The target, a beta-glucosidase from Cannabis sativa: MKETCFEKFGEKVKHWITFNEPHIFSTQGYDLGLEAPGRCTFCKAGSSATEPYIVAHNLLLSHATAANIYTKNYKPKQKGSIGISLDVTWYEPASNSTADVEATKRAQDFQLGWFLDPLIFGDYPKSMKERVKKRLPVFSKFEASLVKGSLDFVGINHYTTYYAWNRTVALNDTLQDSGALTIRK

The starting design, a 94-residue minibinder: PKPLTEERVDQVLELVRKAAAIHARLQGITTEPIEVSLKEILGIEDPLRVYVEDGVTKVIAKNAAGKEYTLAMKGDRETMKFRLAAFLQFVFGL

Here is the predicted structure of the unmutated complex.
Amino acid sequence: MKETCFEKFGEKVKHWITFNEPHIFSTQGYDLGLEAPGRCTFCKAGSSATEPYIVAHNLLLSHATAANIYTKNYKPKQKGSIGISLDVTWYEPASNSTADVEATKRAQDFQLGWFLDPLIFGDYPKSMKERVKKRLPVFSKFEASLVKGSLDFVGINHYTTYYAWNRTVALNDTLQDSGALTIRK
Amino acid sequence: PKPLTEERVDQVLELVRKAAAIHARLQGITTEPIEVSLKEILGIEDPLRVYVEDGVTKVIAKNAAGKEYTLAMKGDRETMKFRLAAFLQFVFGL
């Protein structure tokens, strides 16, 4: 699919973006179910506890596969670049308490780190691994090597600031798994 | 519209939970959703519409463009609070 586009448009397109805002796609489509395909635990179908993590994992691997194909087979001739566009939210602690400061770090991990850490380090943020546990897919050694560094650039769609509060809650969807209640400043 | 705050999320959540309880009591009489006004709390003219289906609380809202969204939630107060906060911010740009 992506390879056909590289062939047909590669002399015109110099900056490829594999996915736009995969965090929004994963959460709005599969956690809250507010956008297509409208999946969530209490929607007609879906699981907010697992599907956003499965979808994001598959998006990262699909990105990495396309980026490696481009870099090996098209970039040497076409001289372009390939990357991913991420939504970035700034978080501030709602208070100076240690709990809210730590919740702010988790909010960042569950929003930006979820996609960026695999691309930089080949693995998910520690906070996600600790809180999501077995529901979080695992990169094989090969998959980690494929994902790590699989981009020439990151596009940043910067959004407004949110406050983050620590909450002790059941861990069963992407919002509660972070343990951070977030509200726009 | 007024900015969303934790207090305002709590206020809207309380109205939604009350509306869900009313809807559940009216099963067998009517299936119509219960309207919840957001004007006093958030300065938003279009109401939420709340119903319960198979123990799941459904909250319907329209954004400024008229597109309708439905939140489906079930669980304790904190679970619903997280999901309602995200829903209000998404639909109304709060």

The site on the target combines hydrophobic side chains (L32, L34, F42, L175, L181, I183) with charged ones (D31, E35, R167, D173). The binder meets it mainly through its second helix and fourth strand. All structures and outcomes here are computed rather than measured, so real binding may differ.

Each variant is built from the best design so far, called the reference, and compared with it. Replacements always refer to the binder.

## Variant 1: P1→M and F90→Y

Is binding diminished with P1→M and F90→Y?

Result: No; predicted binding is enhanced, and this becomes the reference. On the second helix, Y90 keeps the phenylalanine's contacts with target Q28, L34 and E35 and adds a hydrogen bond to E35, as does binder Y69. Position 1 has no lasting target contact, so the tyrosine is the likelier contributor, though it is not tested alone.

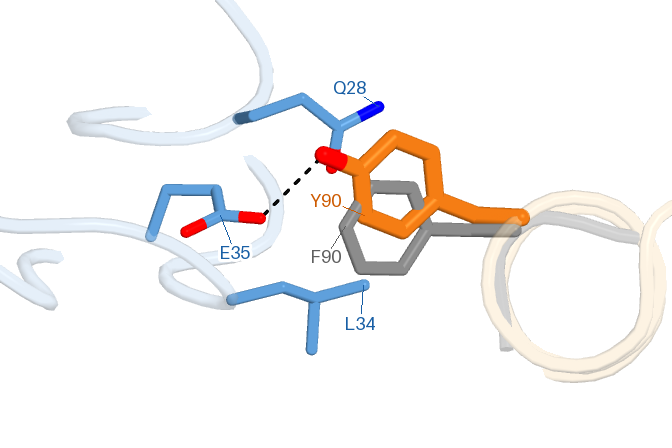
F90→Y beside target Q28, L34 and E35, with the old side chain gray, the new one orange and target residues blue. Throughout, dashed lines are the polar contacts of just the one model drawn; the text goes by what most predictions agree on, which may be fewer bonds.

## Variant 2: R17→I

If we make R17→I, do we lose affinity?

Result: No, predicted affinity stays about the same. Neither side chain at this first-helix position engages the target steadily, and the reference keeps its arginine.

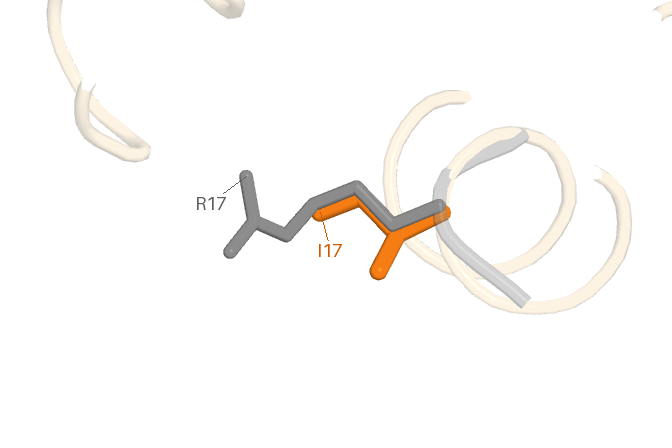
R17→I, with no target residue near enough to draw.

## Variant 3: M80→L and A85→L

Do M80→L and A85→L compromise recognition of the target?

Result: No, modelled recognition improves, and both are carried forward. On the second helix, A85 only grazes target L181, whereas leucine rests against both L181 and I183. This hydrophobic contact plausibly outweighs the losses: binder L4 and Q89 ease away from I183, and Q89 gives up a hydrogen bond to the backbone of target R184. Position 80 has no steady target contact either way.

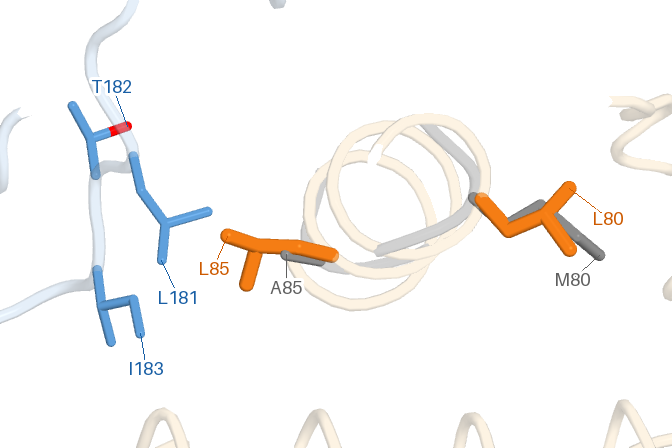
A85→L and M80→L, with target L181, T182 and I183.

## Variant 4: I22→E

Is binding diminished in the I22→E variant?

Result: No; it is predicted to be enhanced, and E22 joins the reference. Neither residue at this first-helix position makes lasting contact with the target, so the contacts do not explain the gain.

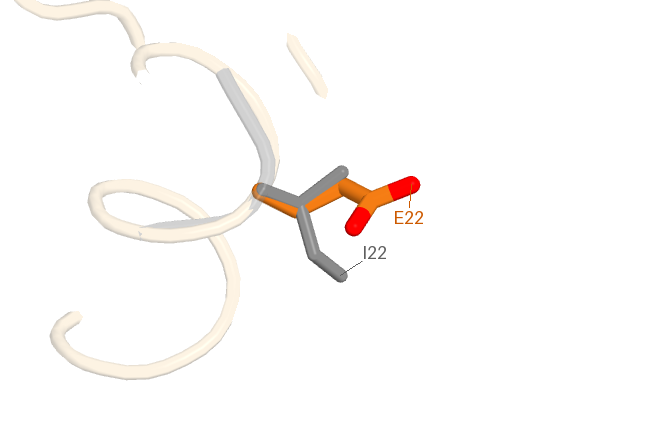
I22→E, with no target residue close enough to show.

## Variant 5: L71→F and Y90→Q

If we make L71→F and Y90→Q, do we lose affinity?

Result: Yes, computed affinity falls, and the reference stands. On the fourth strand, F71 makes fuller contact with target L34 than leucine does. Binder Q90 hydrogen-bonds to target Q28, but both it and binder Y69 lack the bonds to target E35. Losing those bonds and the ring at 90 may cost more than the new contacts return.

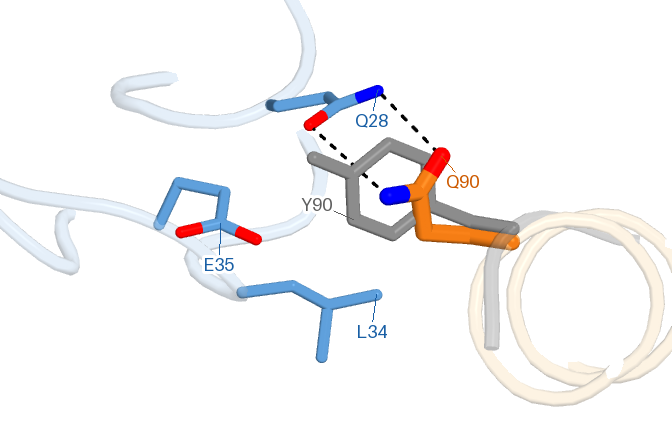
Y90→Q beside target Q28, L34 and E35.

## Variant 6: R83→N and F87→Y

Do R83→N and F87→Y compromise recognition?

Result: Yes, predicted recognition is compromised, and neither is kept. From the second helix, R83 forms salt bridges with target D31 and D173 and a hydrogen bond to the D31 backbone. Short, neutral asparagine retains only the contact with target L32. Either ring at 87 lies against target L34, making the lost arginine the likelier cause.

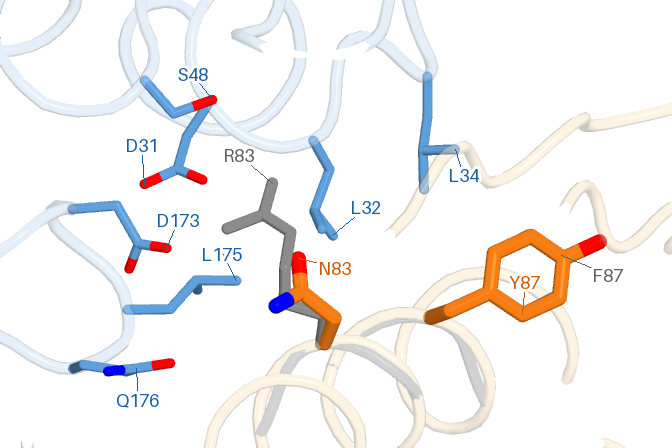
R83→N and F87→Y, with target residues including D31, L32, L34 and D173.

## Variant 7: K74→H and F82→L

Is binding diminished with K74→H and F82→L?

Result: No, modelled binding is essentially undiminished, though the reference stays as it is. Loop residue 74 meets target F42 either way. On the second helix, L82 loses the phenylalanine's reach to target R167 and A180 but still touches V169, L175, Q176 and L181, so a smaller hydrophobic side chain may suffice.

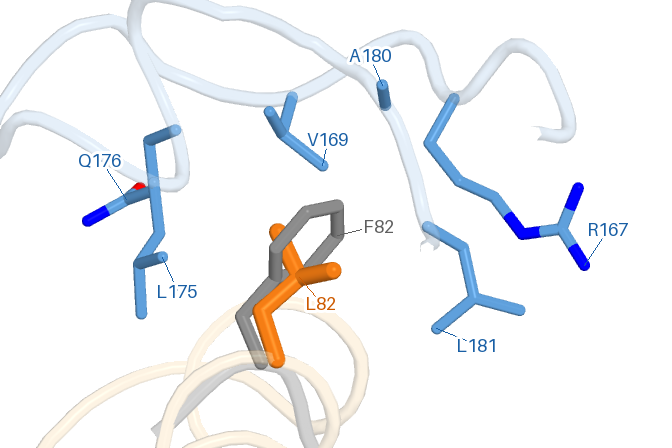
F82→L among target R167, V169, L175, Q176, A180 and L181.

## Variant 8: T70→V and A86→L

If we make T70→V and A86→L, do we lose affinity?

Result: Yes, affinity is expected to fall, and both are dropped. Strand position 70 only brushes target L34 before and after. On the second helix, L86 touches target L32 and L175 just as alanine does, while binder T79 loses its hydrogen bond to target Q176 and binder F82 loses L175. The added bulk may nudge the helix out of place.

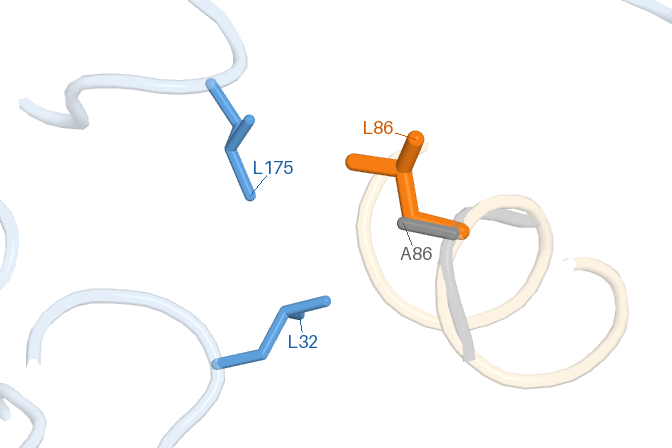
A86→L against target L32 and L175.

## Variant 9: K74→Y and A86→E

Do K74→Y and A86→E compromise recognition?

Result: Yes, computed recognition suffers, so the reference holds. Binder Y74 reaches target T41 as well as F42, and binder E86 adds a hydrogen bond to target Q28. However, the glutamate puts a charge against target L32 and L175, a hydrophobic setting that probably suits alanine better. Either replacement could contribute.

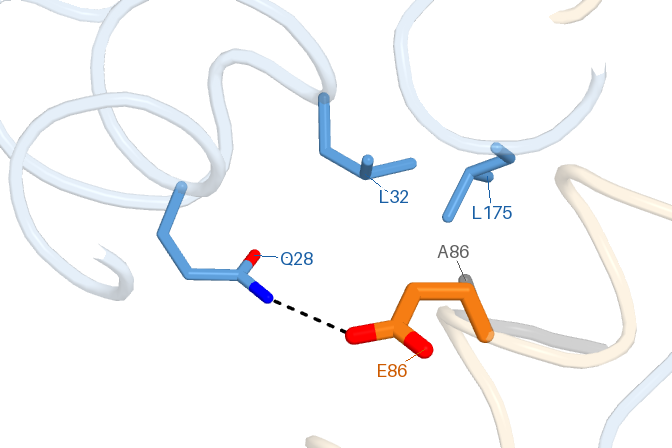
A86→E with target Q28, L32 and L175.

## Variant 10: Y69→F

Is binding diminished in the Y69→F variant?

Result: No, predicted binding is about the same, and the reference retains Y69. This fourth-strand ring still lies against target L34 but, without its hydroxyl, cannot hydrogen-bond to target E35. That particular bond appears dispensable.

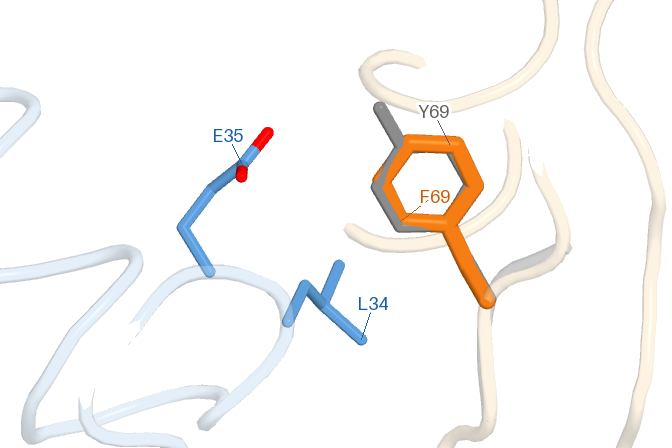
Y69→F beside target L34 and E35.

## Variant 11: K74→Y and L94→V

If we make K74→Y and L94→V, do we lose affinity?

Result: Yes, modelled affinity falls, and neither is adopted. Binder Y74 again adds target T41 to its F42 contact, while the terminal residue 94 only skims target Y162 and R184 in either form. Contacts are also gained elsewhere, so they offer no clear explanation for the decline.

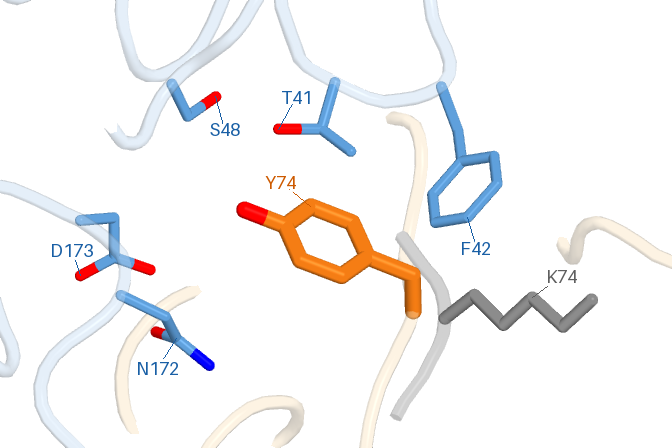
K74→Y with target T41, F42, S48, N172 and D173.

## Variant 12: R83→H and L85→T

Do R83→H and L85→T compromise recognition?

Result: Yes, recognition is predicted to weaken, and the reference is unchanged. Binder H83 hydrogen-bonds to target D173 but loses the arginine's salt bridges and its contact with target L32. Binder T85 still meets target L181 and I183, with less hydrophobic surface than leucine. Both may matter, in line with variants 3 and 6.

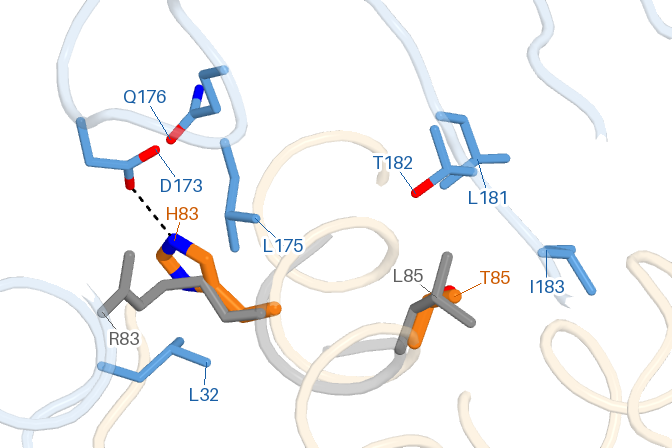
R83→H and L85→T, with target residues including L32, D173, L181 and I183.

## Variant 13: K74→L and A86→I

Is binding diminished with K74→L and A86→I?

Result: Yes, predicted binding is greatly diminished, and both are discarded. Position 74 still touches target F42, and position 86 still touches target L32 and L175. Binder E78 loses target V169, but that also happens in variant 7, so the contacts explain little. Isoleucine branches close to the backbone and may fit poorly where alanine sits.

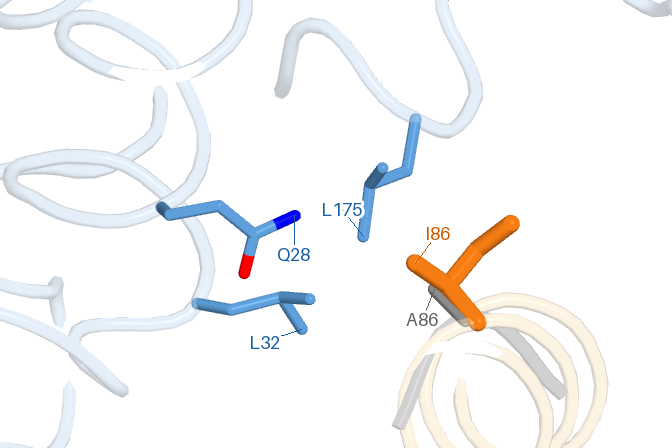
A86→I with target Q28, L32 and L175.

## Variant 14: T79→L and A86→I

If we make T79→L and A86→I, do we lose affinity?

Result: Yes, computed affinity falls sharply, and the reference stands. On the second helix, L79 trades the threonine's hydrogen bond to target Q176 for contact with target D173, a charged partner ill suited to leucine. Binder I86 keeps alanine's neighbors, but binder F82 loses target L175. Two large drops now share I86, which implicates it without isolating it.

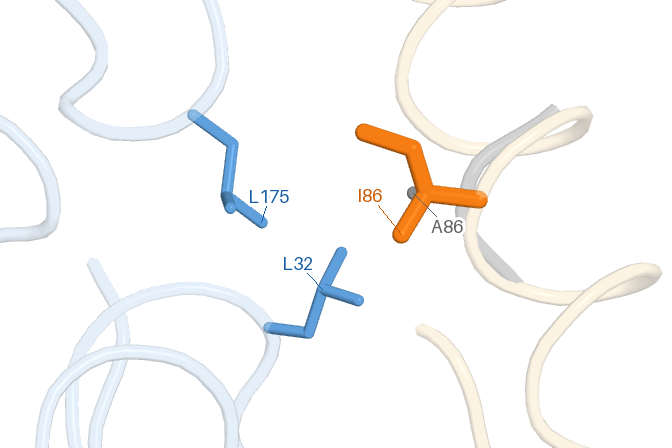
A86→I against target L32 and L175.

## Variant 15: L4→D and F82→G

Do L4→D and F82→G compromise recognition?

Result: Yes, modelled recognition is compromised, and neither is kept. Glycine gives up the ring's broad contact, only grazing target R167 and L175, and tends to destabilize helices too. Loop position 4 loses its faint contact with target I183, and binder E6 loses its salt bridge to R167. The space left empty at 82 is probably the main cost.

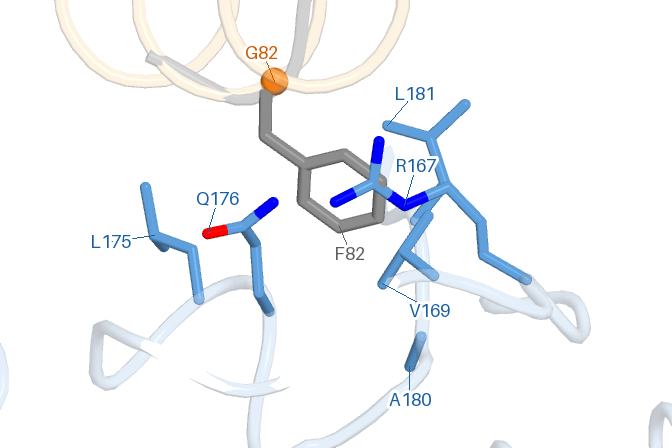
F82→G among target R167, V169, L175, Q176, A180 and L181.

## Variant 16: M73→Y and Y90→Q

Is binding diminished with M73→Y and Y90→Q?

Result: Yes, it is predicted to be diminished, and both are dropped. Strand position 73 hardly reaches target F42 with either side chain. Binder Q90 stays against target Q28 and L34 but loses E35, hydrogen bond included. Together with variant 5, this suggests that glutamine is a poor substitute for tyrosine here.

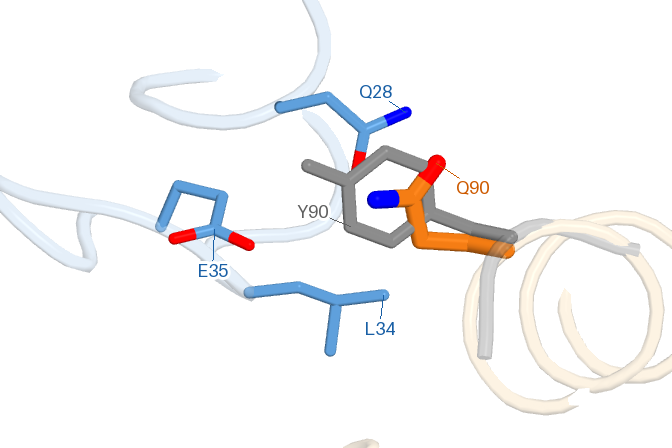
Y90→Q with target Q28, L34 and E35.

## What this target wants

The best design is variant 4, which carries P1→M, I22→E, M80→L, A85→L and F90→Y. It is predicted to bind far better than the start, and its interface is modelled with confidence.

Its sequence: MKPLTEERVDQVLELVRKAAAEHARLQGITTEPIEVSLKEILGIEDPLRVYVEDGVTKVIAKNAAGKEYTLAMKGDRETLKFRLLAFLQYVFGL

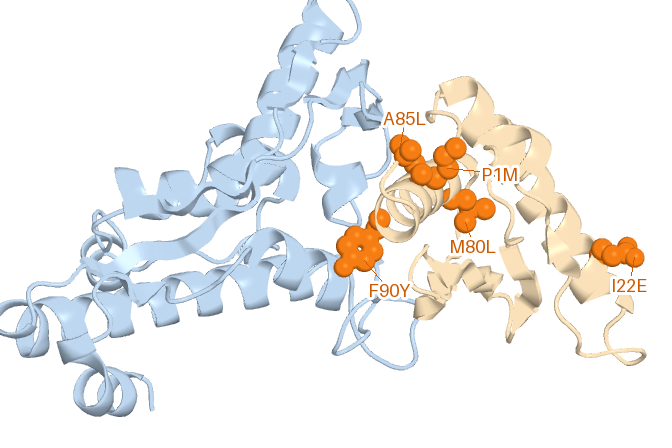
The final complex, with the target pale blue, the binder pale orange and side chains that differ from the start as orange spheres.

The predictions favor an interface carried by the binder's second helix, although paired replacements leave most individual roles inferred. They favor arginine at 83 for target D31 and D173, leucine at 85 for target L181 and I183, and tyrosine at 90 to lie against target L34 and hydrogen-bond to E35. Position 82 appears to need a sizable hydrophobic side chain, with phenylalanine or leucine both serving, while 86 does best as a small alanine. Outside the helix, the ring at 69 works with or without its hydroxyl, and glutamate at 22 helps for reasons the contacts do not reveal.

The same predictions argue against bulk or charge at 86, glycine at 82, glutamine at 90 and giving up the salt bridges at 83. More tentatively, they favor keeping threonine at 79 and avoiding tyrosine or leucine at 74.